# Designing a nanobody against a HicB-like antitoxin

The target is a HicB-like antitoxin domain-containing protein from Bacteroidota.

Target sequence: MTITAIIEQGEDGWLVGQLKEFPAVIDQGKTVEELKQNLLAGLQFYLEVQADLTTQEYAGRTYTQESLVA

Starting nanobody, numbered sequentially along the chain: QVKLEESGGGLVQAGGSLRLSCAASGRTFSDLNMGWFRQTPGKERELVAAIMRVPYTTHYADSVKGRFTISRDNAKSTVYLQMNSLKPEDTAVYYCAAVGVKDYRRYWGPGTQVTVSS

All structures here are computed, and each mutation's effect is inferred from a predicted interface rather than measured.

## Phenylalanine in place of Met52, aspartate in place of Gly100

Quick check on this pair: predicted gain, loss or wash?

Result: Gain. In the binder's CDR2, Phe52 keeps methionine's contacts with target Gly42 and Phe45 and adds Tyr46, plausibly because a ring suits this aromatic patch. Position 100 in CDR3 makes no lasting contact either way, and binder Tyr104 loses target Gln44. Both mutations carry forward, their contributions unseparated.

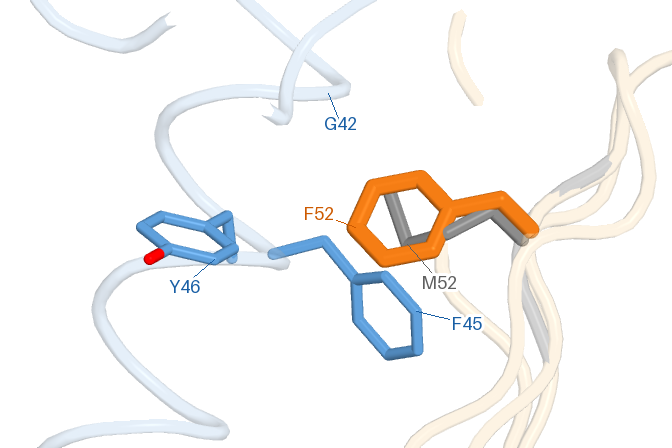
Phenylalanine (orange) in place of Met52 (gray), with target Gly42, Phe45 and Tyr46 (blue). Throughout, dashed lines are the polar contacts of just the one model drawn; a bond that most other predictions lack is treated as absent in the text.

## Leucine in place of Phe52

How is this candidate predicted to fare against the best design so far?

Result: Far worse. The model cannot place the binder reliably. Leucine is hydrophobic too, so the ring's fit against target Gly42, Phe45 and Tyr46 probably matters. Phe52 stays.

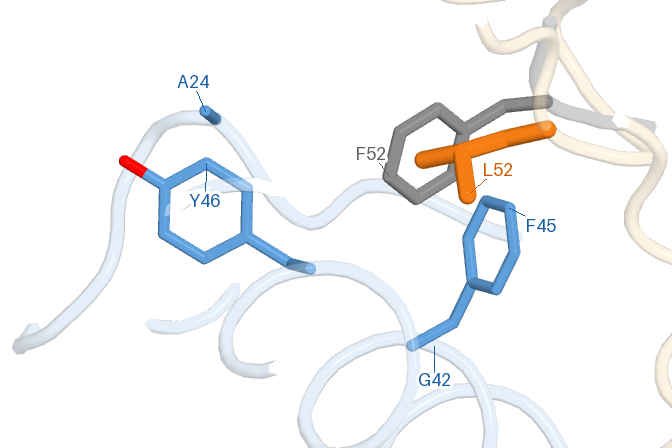
Leucine in place of Phe52, with target Gly42, Phe45 and Tyr46.

## Glycine in place of Pro55, leucine in place of Arg106

What do these mutations do to predicted binding?

Result: They impair it severely, leaving no trustworthy complex. Pro55 in CDR2 rested on target Ile26, and Arg106 in CDR3 formed a salt bridge with target Glu48. A looser loop, a missing charge or both could be responsible.

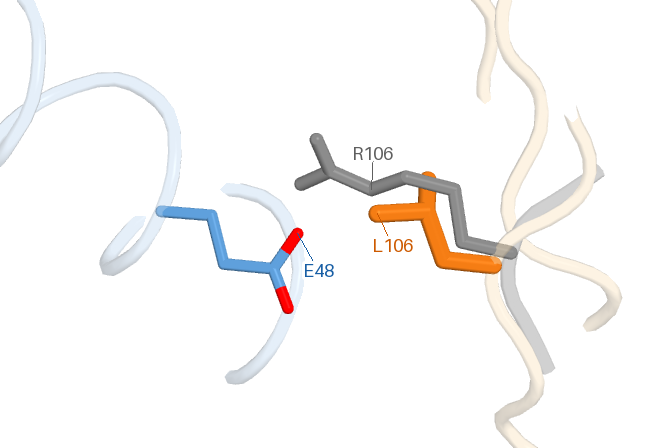
Leucine in place of Arg106, with target Glu48.

## Serine in place of Val99, leucine in place of Lys102

Is this CDR3 pair a predicted gain, loss or wash?

Result: Loss. Val99 sat against target Phe45, whereas serine only brushes Phe45 and Glu48. Leucine gives up Lys102's salt bridge to target Glu34 and backbone hydrogen bond to Gln37. Binder Tyr104 regains target Gln44, apparently too little to compensate.

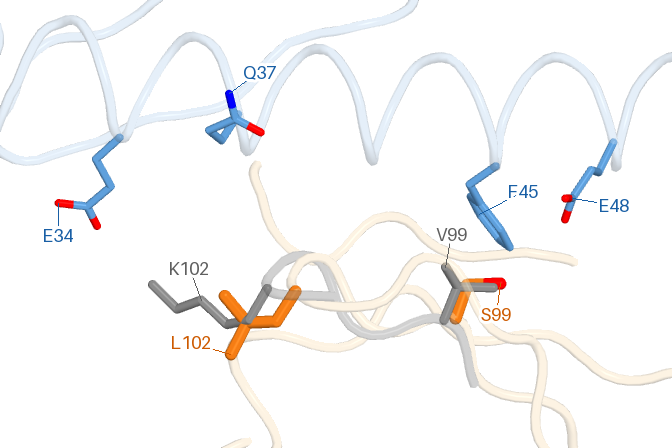
Serine in place of Val99 and leucine in place of Lys102, with target Glu34, Gln37, Phe45 and Glu48.

## Arginine in place of Val54

How does this candidate compare in the predictions?

Result: It fares worse. Both side chains lie against target Gln28, and arginine gains no salt bridge with nearby Asp27. The contacts leave the drop unexplained.

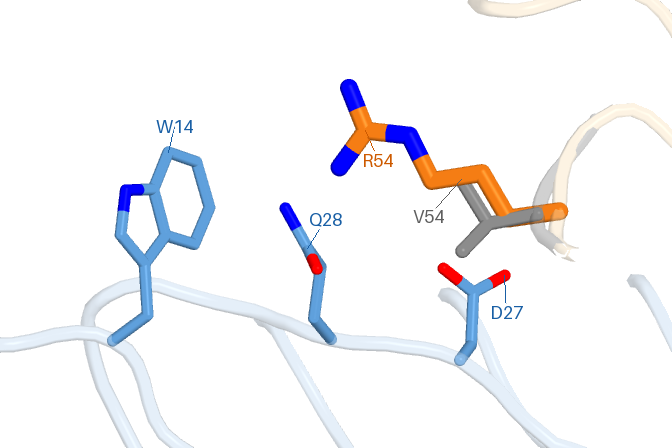
Arginine in place of Val54, with target Trp14, Asp27 and Gln28.

## Alanine in place of Ile51, asparagine in place of His59

How do these CDR2 mutations affect modelled binding?

Result: They impair it. Alanine loses Ile51's faint contact with target Phe45. Asparagine keeps His59's contact with target Val49 but not Tyr46, and binder Phe52 loses target Gly42. The smaller side chains seem to cover this helix less well.

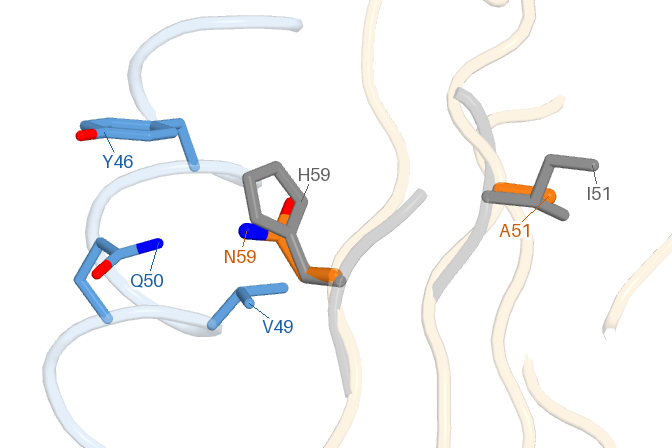
Alanine in place of Ile51 and asparagine in place of His59, with target Tyr46, Val49 and Gln50.

## Aspartate in place of Arg53, leucine in place of Arg106

A quick call on the prediction: gain, loss or wash?

Result: A large loss, with no dependable binding position. The arginines paired with target Asp27 and Glu48, respectively. Both are gone, and aspartate in CDR2 may also repel Asp27.

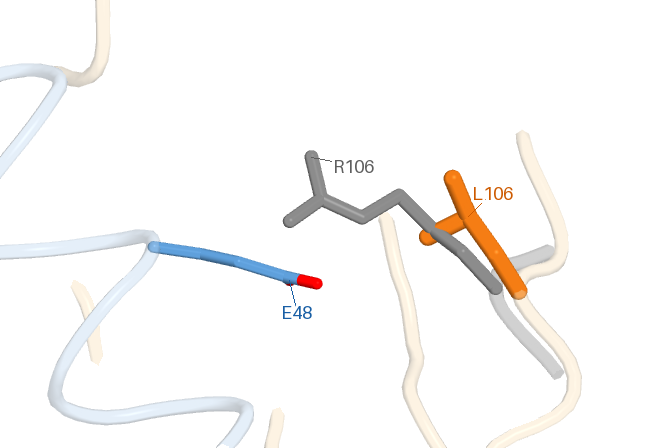
Leucine in place of Arg106, laid onto the earlier design's pose, with target Glu48.

## Threonine in place of Arg53, phenylalanine in place of Val101

How does the modelled candidate fare against the best design so far?

Result: Far worse, and its placement is uncertain. Threonine cannot form Arg53's salt bridge to target Asp27, while phenylalanine adds bulk where Val101 in CDR3 met target Ala41. Either could contribute.

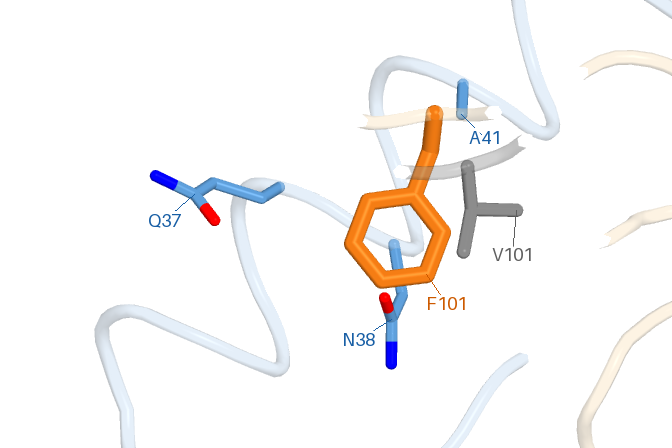
Phenylalanine in place of Val101, with target Gln37, Asn38 and Ala41.

## Glutamine in place of Ile51

What does this mutation do to expected binding?

Result: It impairs it. Both residues merely graze target Phe45, so the contacts offer no explanation. Isoleucine may instead support the shape of CDR2.

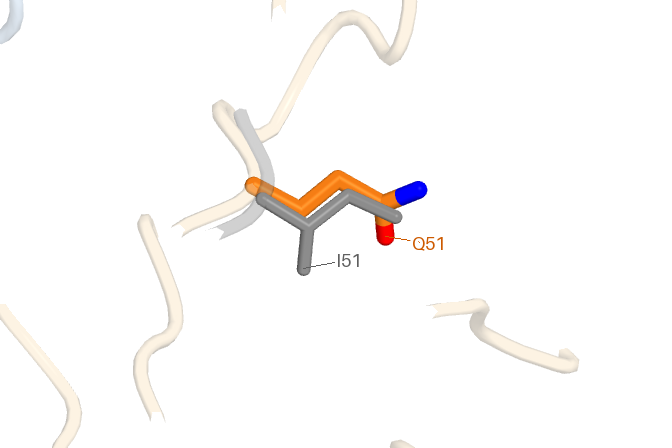
Glutamine in place of Ile51, with no target residue close enough to draw.

## Isoleucine in place of Lys102

Predicted gain, loss or wash for this one?

Result: Loss. Lysine's salt bridge to target Glu34 and backbone hydrogen bond to Gln37 give way to a faint touch on Gln37. Made alone, this mutation suggests that the positive charge is useful here.

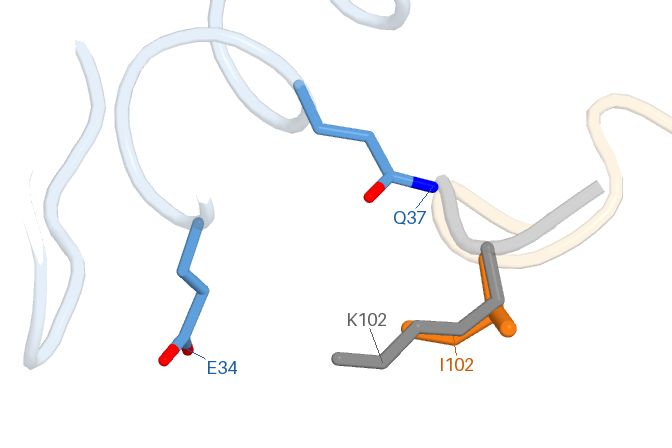
Isoleucine in place of Lys102, with target Glu34 and Gln37.

## Glutamate in place of Arg53, serine in place of Pro55

Briefly, how is this candidate expected to compare?

Result: Far worse, with no credible arrangement of the chains. Glutamate reverses the charge that paired with target Asp27, and serine removes the proline ring that met Ile26. Both changes face the same target strand, and their effects cannot be separated.

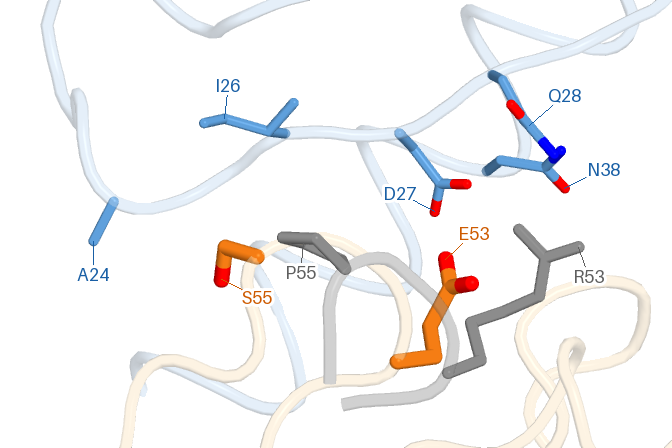
Glutamate in place of Arg53 and serine in place of Pro55, with target Ile26, Asp27 and Gln28.

## Valine in place of Phe52

What happens to computed binding?

Result: It weakens. Valine reaches target Phe45 but not Gly42 or Tyr46, and framework Leu47 of the binder loses its backbone hydrogen bond to target Asp52. Leucine fared worse still, so size alone cannot explain the preference for phenylalanine.

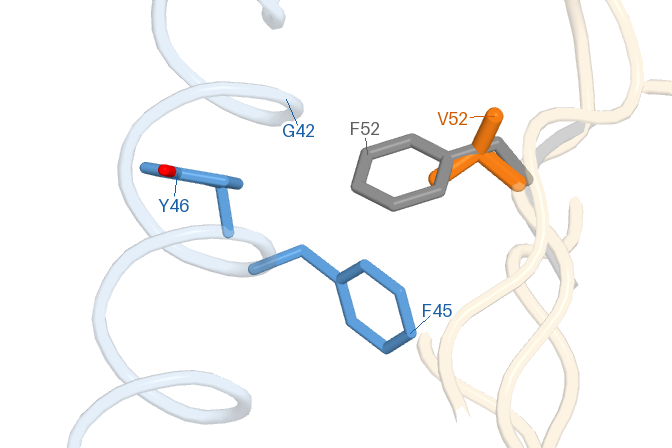
Valine in place of Phe52, with target Gly42, Phe45 and Tyr46.

## Alanine in place of Phe52, tyrosine in place of Arg53

Quick check on these neighbours: predicted gain, loss or wash?

Result: A large loss, and the model settles on no reliable complex. The pair removes both the ring covering target Gly42, Phe45 and Tyr46 and the charge facing Asp27.

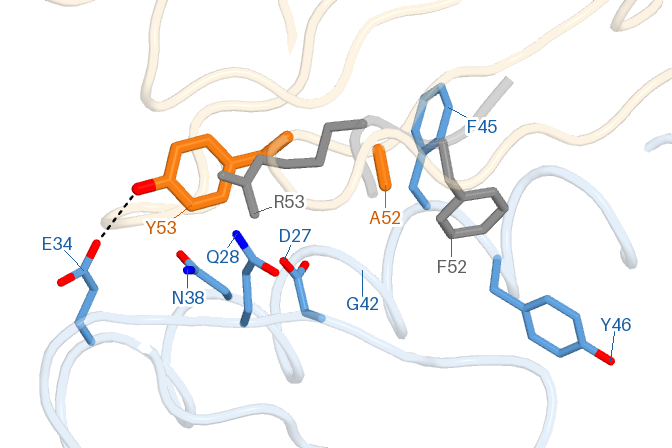
Alanine in place of Phe52 and tyrosine in place of Arg53, with target Asp27, Gly42, Phe45 and Tyr46.

## Tyrosine in place of Asn33, leucine in place of Phe52

How is this candidate predicted to fare?

Result: Far worse, again without a convincing placement. Asn33 in CDR1 and Phe52 both touched target Phe45. Leucine alone already causes a drop of this kind, so we learn little about tyrosine.

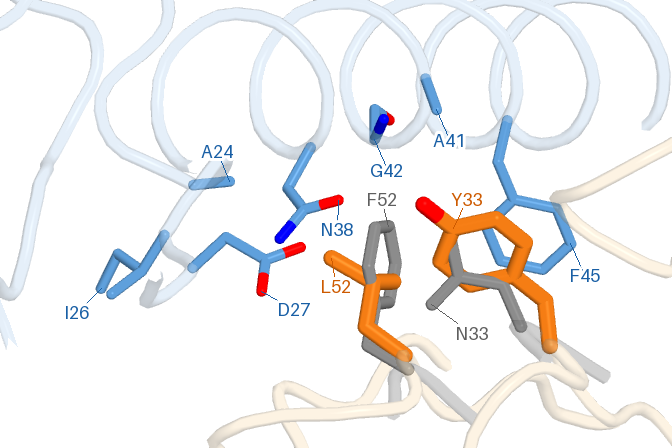
Tyrosine in place of Asn33 and leucine in place of Phe52, with target Ala41, Gly42 and Phe45.

## Tyrosine in place of Val101, methionine in place of Tyr104

What does this CDR3 pair do to predicted binding?

Result: It impairs it. Tyr101 keeps target Ala41 and adds contact and a hydrogen bond with Asn38. Met104 meets target Ala41 and Gln44 but lacks tyrosine's hydrogen bond to the Gln37 backbone, and binder Lys102 also loses its bond to Gln37. Those losses may outweigh the additions.

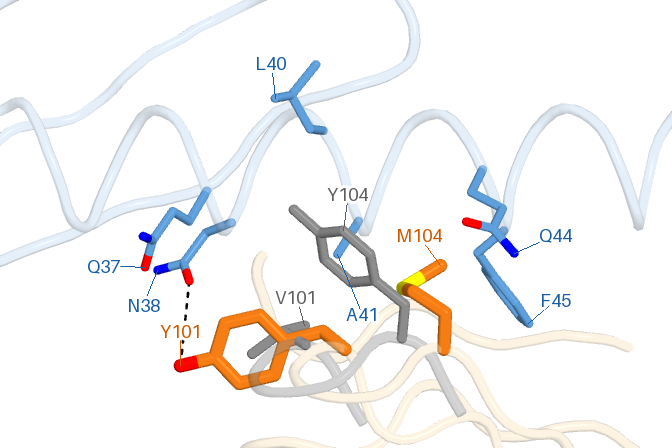
Tyrosine in place of Val101 and methionine in place of Tyr104, with target Gln37, Asn38, Ala41 and Gln44.

## Histidine in place of Asn33, methionine in place of His59

Do the predictions show a gain, loss or wash?

Result: Gain. His33 keeps asparagine's contact with target Phe45. Met59 retains target Tyr46 and Val49 and extends to Gln50, although binder Lys102 loses its hydrogen bond to Gln37. A flexible, nonpolar chain may suit this helix, but neither mutation is tested alone. Both carry forward.

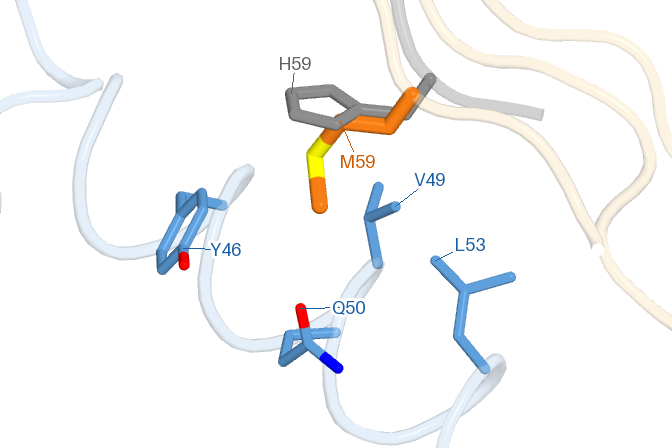
Methionine in place of His59, with target Tyr46, Val49, Gln50 and Leu53.

## Leucine in place of Val101

How does this candidate compare, in the model, with the best design so far?

Result: About equally. Valine sat against target Ala41, while leucine only skims Ala41 and Asn38. Binder Arg106 gains a salt bridge to target Asp52 as binder Leu47 loses its hydrogen bond there, perhaps an even trade. Leucine is not kept.

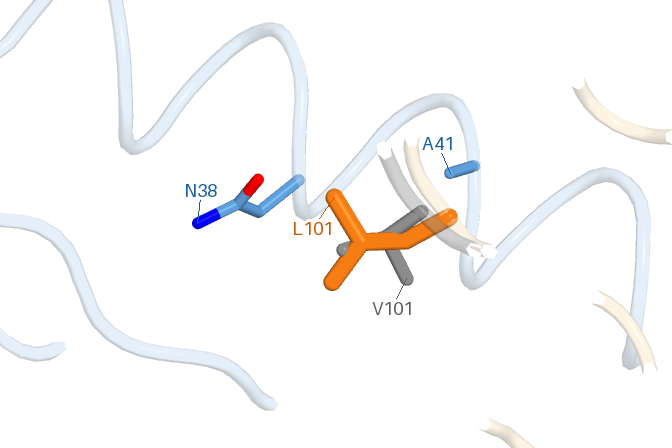
Leucine in place of Val101, with target Asn38 and Ala41.

## Alanine in place of Val101

What does this mutation do to modelled binding?

Result: It enhances it, and alanine is kept. Contact with target Ala41 becomes faint, and binder Val54 loses a contact with target Asp27, so the contacts do not account for the improvement.

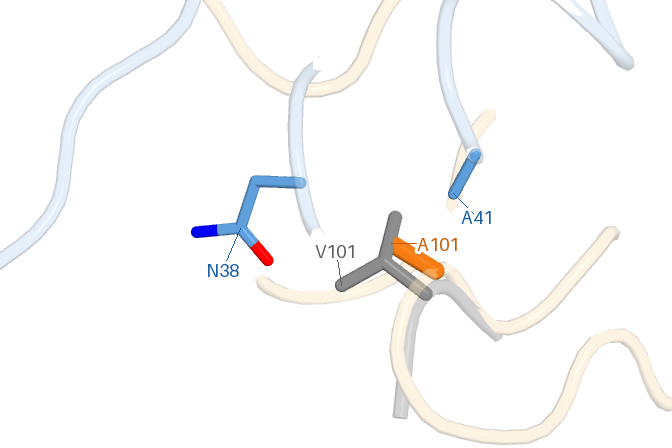
Alanine in place of Val101, with target Asn38 and Ala41.

## What this target wants from a binder

The best design overall carries His33, Phe52, Met59, Asp100 and Ala101. It is predicted to bind far better than the starting nanobody, with a confidently modelled interface.

Final sequence: QVKLEESGGGLVQAGGSLRLSCAASGRTFSDLHMGWFRQTPGKERELVAAIFRVPYTTMYADSVKGRFTISRDNAKSTVYLQMNSLKPEDTAVYYCAAVDAKDYRRYWGPGTQVTVSS

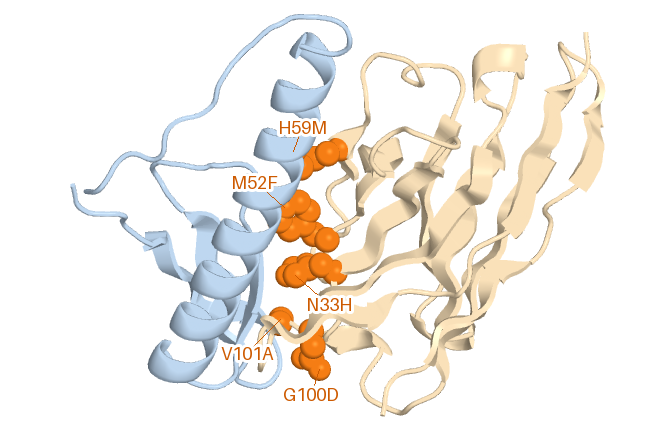
The final complex, with the target pale blue, the binder pale orange and side chains that differ from the start as orange spheres.

The predictions favor close coverage of the target's helical face around Phe45, Tyr46 and Val49. On the binder, that means an aromatic ring at 52, supported by His33, Ala50, Val99 and the long, nonpolar Met59. Framework Leu47 extends the contact to target Asp52, Leu53 and Gln56, while binder Tyr104 covers target Ala41 and Gln44. At binder position 101, small alanine does best.

They also favor positive charges facing the target's acids: binder Arg53 at Asp27 and Arg106 at Glu48. Every candidate lacking either arginine fares far worse, though each carries another mutation too. Binder Val54 and Pro55 complete the contact with the target's strand.

The modelled outcomes argue against leucine or valine at binder position 52, arginine at 54 and glutamine at 51. They also discourage hydrophobic replacements for Lys102, even though it is not among the final design's steady contacts.